Designing a nanobody against an ABM domain-containing protein

The target is an ABM domain-containing protein from Pseudomonadota.

Target sequence: MTAMNVVHMRVKPGKEDDYVRLHQEMDIRSMPGGRNFWLIRSGERSFVVVGEWDSLEAMANARPAMVANLDKLRPLLEDLGGGRGLTEPWSGEVSLHVKP

Starting nanobody, numbered sequentially like the target: QVQLQESGGGLVQPGGSLRLSCAASGSIFRLDFMGWYRQTPGNQRELVATITSGGITNYADSLKGRFTISRENAENTVYLQMNSLKPEDTAIYYCKYVGTDSRGKWYEYWGQGTQVTVSS

Folding the sequences together gives this model.
Amino acid sequence: MTAMNVVHMRVKPGKEDDYVRLHQEMDIRSMPGGRNFWLIRSGERSFVVVGEWDSLEAMANARPAMVANLDKLRPLLEDLGGGRGLTEPWSGEVSLHVKP
Amino acid sequence: QVQLQESGGGLVQPGGSLRLSCAASGSIFRLDFMGWYRQTPGNQRELVATITSGGITNYADSLKGRFTISRENAENTVYLQMNSLKPEDTAIYYCKYVGTDSRGKWYEYWGQGTQVTVSS
Repeated sequence: MTAMNVVHMRVKPGKEDDYVRLHQEMDIRSMPGGRNFWLIRSGERSFVVVGEWDSLEAMANARPAMVANLDKLRPLLEDLGGGRGLTEPWSGEVSLHVKP
Repeated sequence: QVQLQESGGGLVQPGGSLRLSCAASGSIFRLDFMGWYRQTPGNQRELVATITSGGITNYADSLKGRFTISRENAENTVYLQMNSLKPEDTAIYYCKYVGTDSRGKWYEYWGQGTQVTVSS
């Protein structure tokens, strides 16, 4: 069953271009079970990563690679505050997909 | 909270073998992975190997063939078998546990590190 993850991050002032560039350099196509990947810019320094996966298991098996990629991004990230740390994620199985 | 207990480090001669182990305890997650990283003075920690709860392994390219990661899920324990050790393998080896909660937030836990020294 299709799974998705959504991760909000805020980038330190002046690091936005480096952040986008690092995402462009990541080889996300090498993650088995990954389908689509989006980087949304939701504000000047606010970004949301969206991943689409074959299953929750495929997403879980890709976690080591996702953590390795996050390690490259950490120096560019600002703490979100309120105990959230550097990232605020959501993930799960798609319960409803409505097509036009 | 997850606690990690590492063991198996020590002094060994070139060409020798060591087996590291790391047991995770506490609030264990349903979806997780464990791994080994190593660090030499003045350098950042570098990946050695990871293994998911589903048994998918990954190795640093330079170490493939000499090191083997394995996992006992029932005891949440990861092992690193290190064969044909060389002086450049001398480092502090850290166990890492990464668990993912029901919202998809992942939490990283590190062990205290165990010294591996390869010297004649």

Every structure and binding outcome here comes from computation, not experiment.

Design 1. Computationally, the binder carrying L31M compares favorably with the starting nanobody, the first baseline. In CDR1, L31 rests against target A60, whereas methionine finds no lasting partner. The pose shifts: binder D32 gains a salt bridge with target R63 and binder W106 meets target P89, although binder R103 and K105 lose hydrogen bonds. Any benefit is probably indirect. L31M joins the baseline.

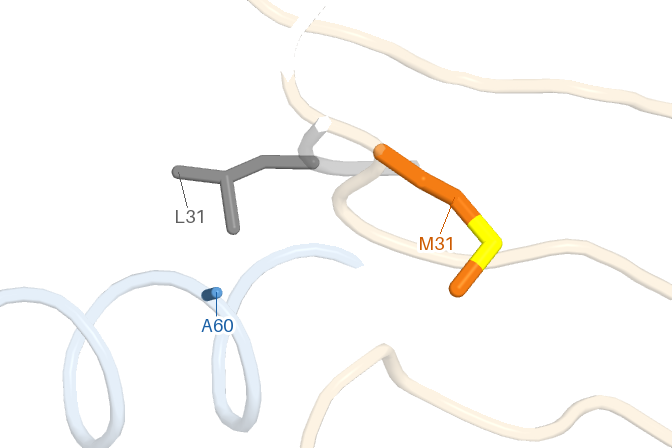
L31M near target A60, with the old side chain gray, the new one orange and target residues blue. In every panel, a dashed line is a polar contact in that particular model; the description keeps to bonds found in a majority of the models.

Design 2. There is reason to expect that W106L strengthens binding. Like tryptophan, leucine at this CDR3 position lies against target R63 and P89, but it adds a backbone-to-backbone hydrogen bond with P89. Binder R30 also bonds to the backbone of target S91. Leucine may let the loop settle closer to the target's strand. W106L is carried forward.

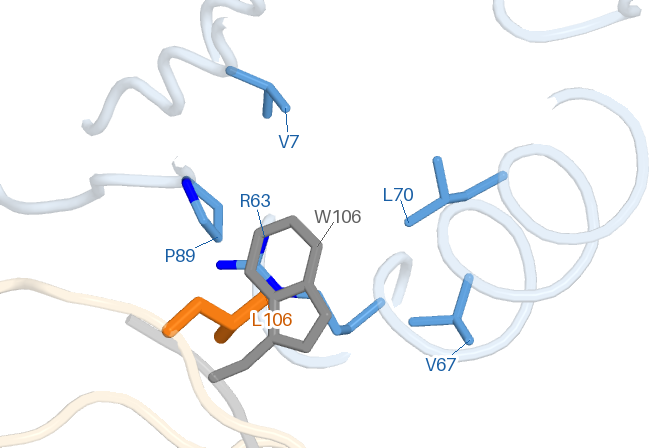
W106L with target R63, V67, L70 and P89.

Design 3. The S53A variant is predicted to be about equivalent to the baseline. In CDR2, serine only grazes target A60, and alanine makes no persistent contact. The pose moves and nearby contacts are traded, but the hydroxyl appears dispensable. The baseline stands.

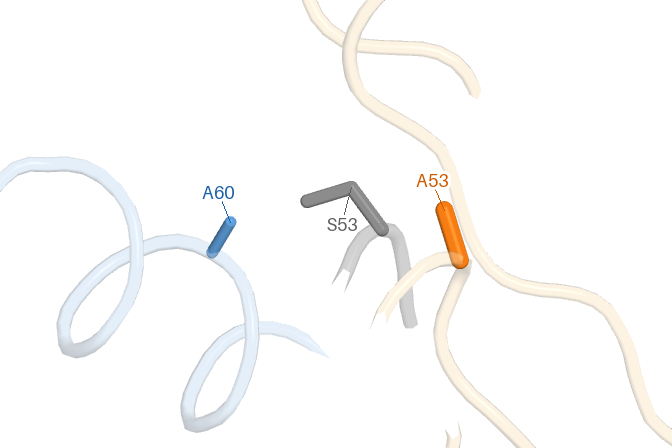
S53A beside target A60.

Design 4. The L106F variant is predicted to bind far worse. Phenylalanine still touches target P89 but loses leucine's backbone bond there and its packing against target R63. A rigid ring may fit less well than a branched chain, although size alone is no explanation, since the larger tryptophan reaches both residues. Leucine stays.

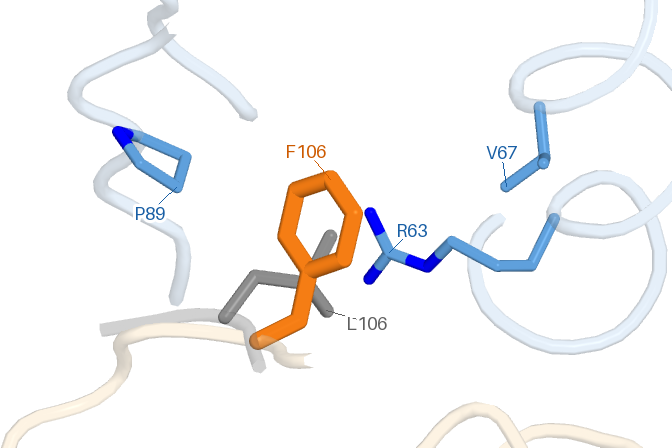
L106F with target R63, V67 and P89.

Design 5. Following G104W, the binder is expected to hold the target much less tightly. In CDR3, G104 makes a backbone-to-backbone hydrogen bond with target S91; with tryptophan, no reliable pose emerges. Such close backbone pairing probably leaves no room for a large ring.

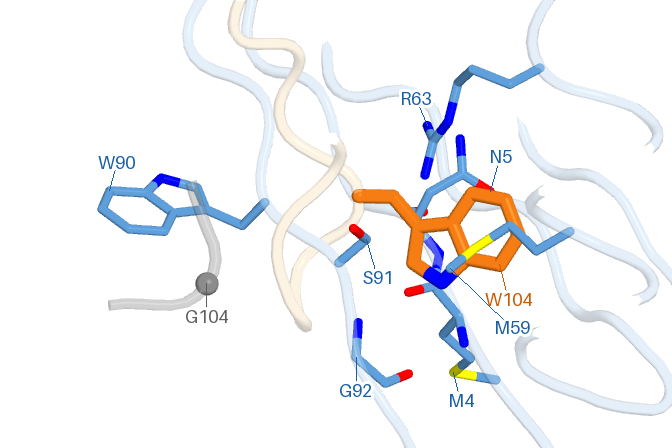
G104W laid onto the baseline pose, near target M59, R63, W90 and S91.

Design 6. The next swap is G104V, and the computed outcome is a steep decline in binding. Valine also yields no dependable pose in which to judge the bond to target S91. Its branching may crowd the strand or restrict a backbone shape that glycine adopts easily.

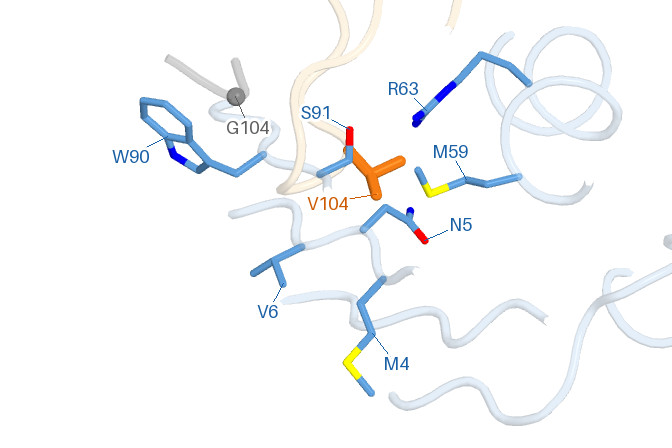
G104V laid onto the baseline pose, near target R63, W90 and S91.

Design 7. Computationally, the binder carrying F33R compares very unfavorably with the baseline. In CDR1, F33 covers R63, P64 and V67 on the target's helical face. Arginine leaves the pose uncertain, plausibly because it replaces a nonpolar ring with a positive charge beside target R63.

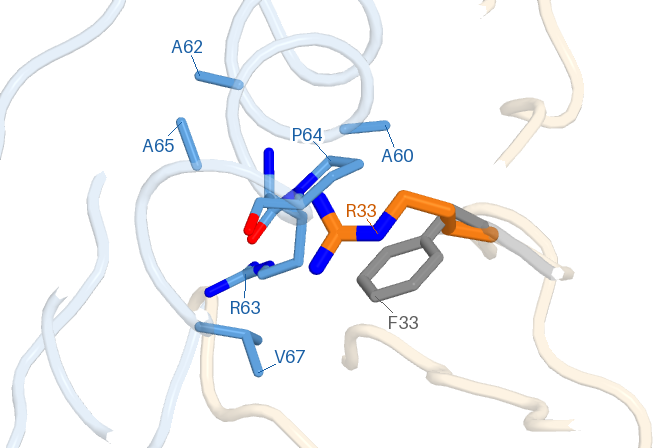
F33R laid onto the baseline pose, near target R63, P64 and V67.

Design 8. E108W can be expected to weaken binding greatly. In CDR3, E108 forms a salt bridge with target R74, whereas tryptophan merely brushes target L70 and R74. Binder R30, T100 and L106 also lose hydrogen bonds to the target's strand, suggesting that the charge pair helps position the binder.

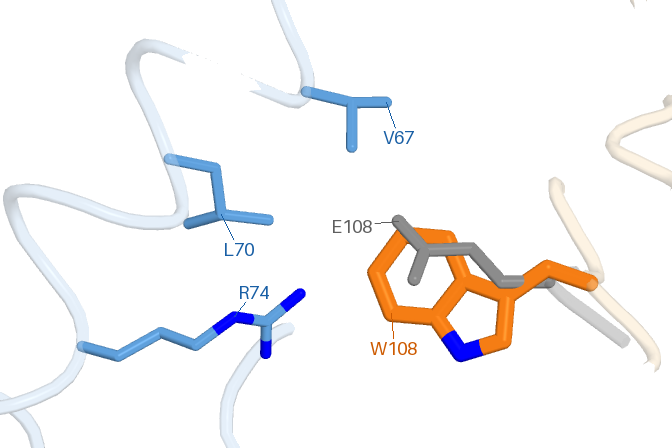
E108W with target V67, L70 and R74.

Design 9. Set against the baseline, the G54E variant is a weaker binder in prediction. This CDR2 glycine lies at the fringe of target E57 and N61, and glutamate only skims N61. Repulsion from E57 may contribute. The pose shifts, giving binder K96 a salt bridge with target D71 while CDR1 contacts are lost. Glycine is retained.

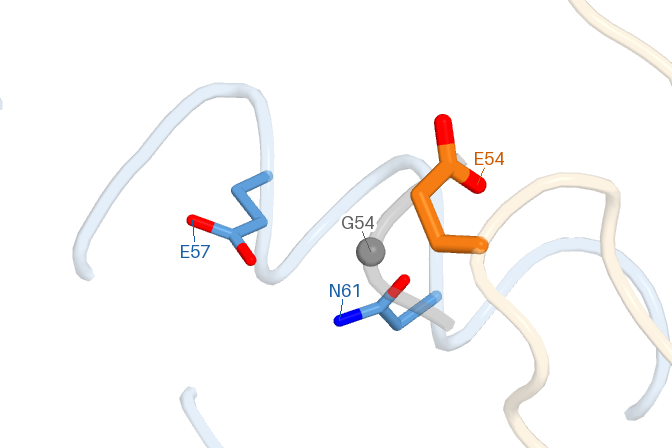
G54E beside target E57 and N61.

Design 10. The G104A variant is modelled to bind worse. Alanine permits a pose, though a shifted one, with only glancing contact to target R63, P89 and S91 in place of glycine's backbone bond. Even a methyl group seems to disturb the pairing, if less severely than larger side chains.

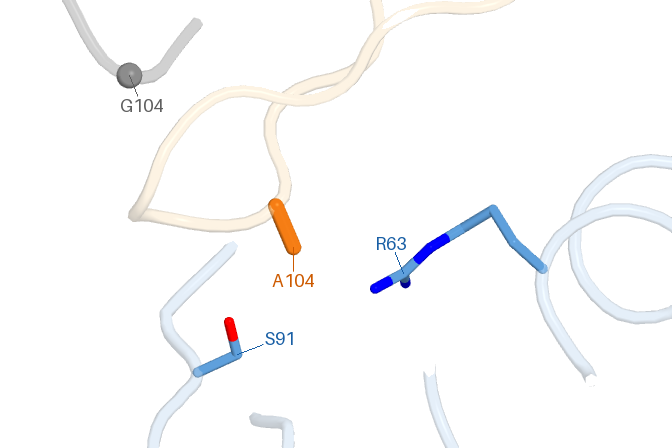
G104A with target R63 and S91, the old binder laid onto the new pose.

Design 11. Following R30K, the binder is expected to hold the target about as tightly as the baseline. In CDR1, arginine touches target L56 and bonds to the backbone of target S91; lysine sustains neither contact. As the pose shifts, binder D32 loses its salt bridge, but binder R103 and G104 gain hydrogen bonds to S91, which may compensate. The swap is not kept.

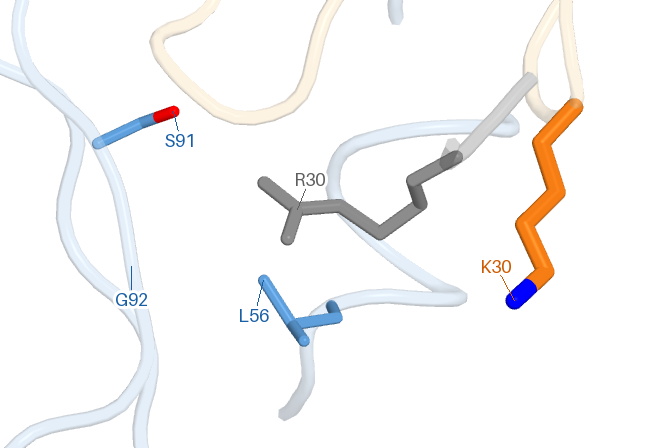
R30K with target L56, S91 and G92.

Design 12. The binder receives G104M, and the predicted outcome is a large decline. Glycine's pairing with target S91 gives way to an unresolved pose. Methionine is flexible and unbranched, so branching alone cannot explain this position's sensitivity.

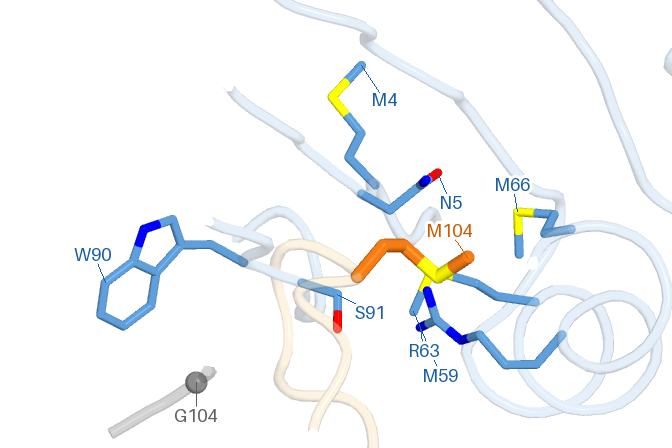
G104M laid onto the baseline pose, near target M59, R63, M66 and S91.

Design 13. Computationally, the binder carrying G104R fares much worse than the baseline. Again no trustworthy pose replaces the one bonded to target S91. Charged, aromatic and aliphatic replacements all suffer, which suggests a need for glycine's small size or backbone freedom.

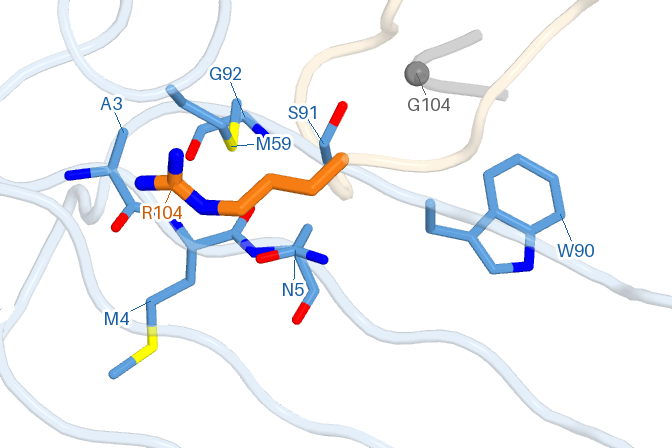
G104R laid onto the baseline pose, near target M4, N5, W90 and S91.

Design 14. There is reason to expect that E108I makes binding far weaker. Isoleucine cannot form glutamate's salt bridge with target R74, and the pose is uncertain. Together with E108W, this points to the lost negative charge as the likely cause.

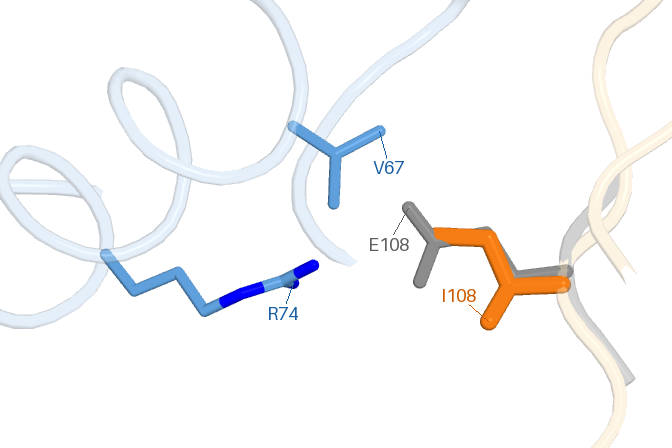
E108I near target V67 and R74.

Design 15. The R103V variant is predicted to be a weaker binder than the baseline. In CDR3, arginine has only marginal contact with target W90. In a shifted pose, valine's backbone bonds to target S91, and binder K105 bonds to target R84 and T87, while binder R30 and D32 lose contacts. This exchange does not readily explain the decline. Arginine stays.

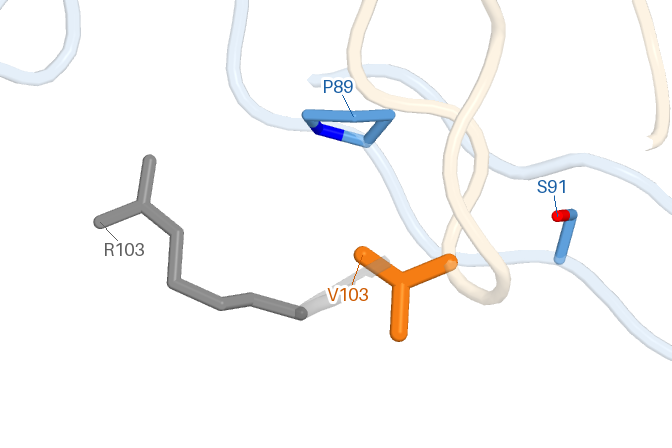
R103V with target P89 and S91, the old binder laid onto the new pose.

Design 16. The K96R variant is predicted to bind better. At the base of CDR3, lysine scarcely reaches target V67, whereas arginine forms a salt bridge with target D71, despite the nearby positive charge of target R74. Its longer reach and broad guanidinium group may suit this pairing. The pose shifts, with binder R103 bonding to target S91 and binder K105 to target R84. Binder R30 and D32 lose contacts here too, so those appear expendable. K96R joins the baseline.

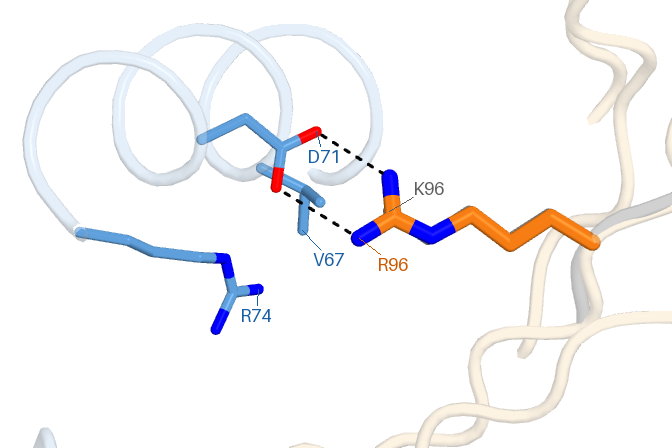
K96R with target V67, D71 and R74, the old binder laid onto the new pose.

Design 17. Following T100Q, the binder is expected to hold the target less tightly. In CDR3, threonine hardly meets target R63, while glutamine both lies against it and hydrogen bonds to it. However, binder L106 loses its packing on target V67, and that nonpolar contact may be worth more. Threonine is retained.

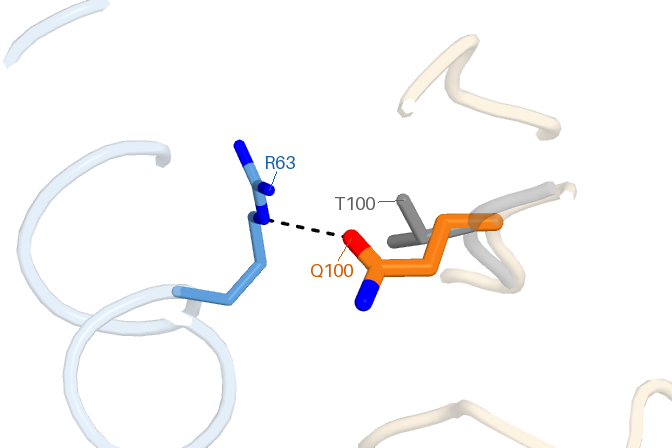
T100Q beside target R63.

Design 18. The binder receives I56L, and the computed outcome is essentially no change in binding. Both side chains rest against target N61 from CDR2, so this contact appears indifferent to where the chain branches. The baseline keeps isoleucine.

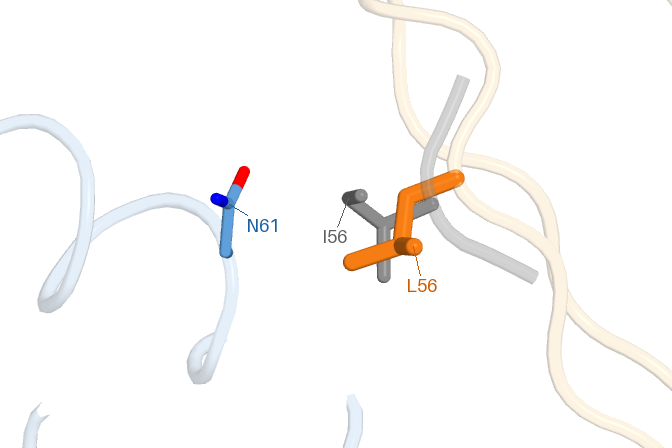
I56L beside target N61.

Design 19. Computationally, the binder carrying F33L compares very poorly with the baseline. Phenylalanine spans target R63, P64 and V67, but leucine gives no convincing pose. Since both leucine and arginine fall short, the broad aromatic ring probably matters, beyond hydrophobicity alone.

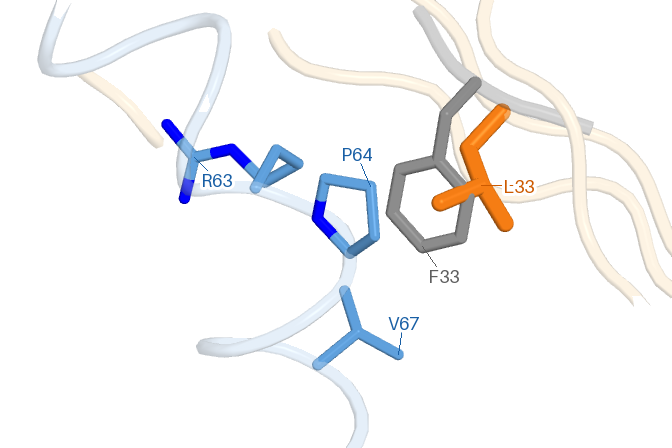
F33L with target R63, P64 and V67.

The best design overall is design 16, which carries L31M + W106L + K96R. It has a confidently modelled interface and is predicted to bind far better than the starting nanobody.

Final sequence: QVQLQESGGGLVQPGGSLRLSCAASGSIFRMDFMGWYRQTPGNQRELVATITSGGITNYADSLKGRFTISRENAENTVYLQMNSLKPEDTAIYYCRYVGTDSRGKLYEYWGQGTQVTVSS

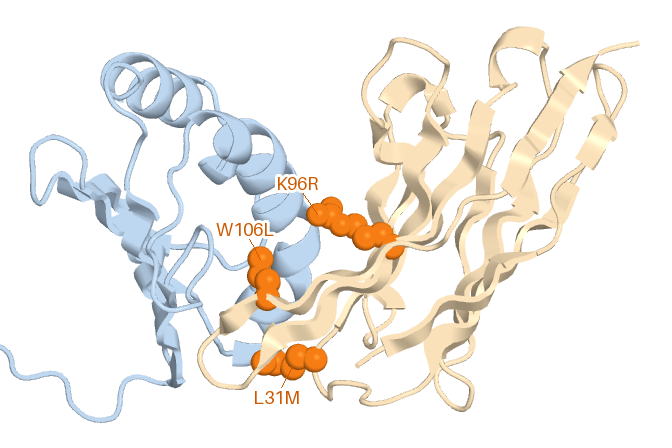
The final complex, with the target pale blue, the binder pale orange and the side chains that differ from the start as orange spheres.

On the target's helical face, the predictions favor an aromatic ring at binder position 33, covering target R63, P64 and V67, and leucine at binder position 106, which finally rests on V67. They also favor complementary charges: binder R96 against target D71, and binder E108 against target R74. Binder T50 and T52 add packing on target P64, and either isoleucine or leucine at binder position 56 serves against target N61. Methionine is preferred to leucine at binder position 31, apparently for indirect reasons.

Along the target's strand, the predictions favor close backbone pairing. Binder R103 bonds to target W90 and S91, and binder K105 lies on target P89 while bonding to the backbone of target R84 and T87. Between them, binder position 104 is best left as glycine.

In the binder, the predictions argue most strongly against bulk at 104, replacing the ring at 33, hydrophobic residues at 108 and phenylalanine at 106. They also disfavor glutamate at 54, glutamine at 100 and valine at 103, the last two showing that an added hydrogen bond need not improve predicted binding.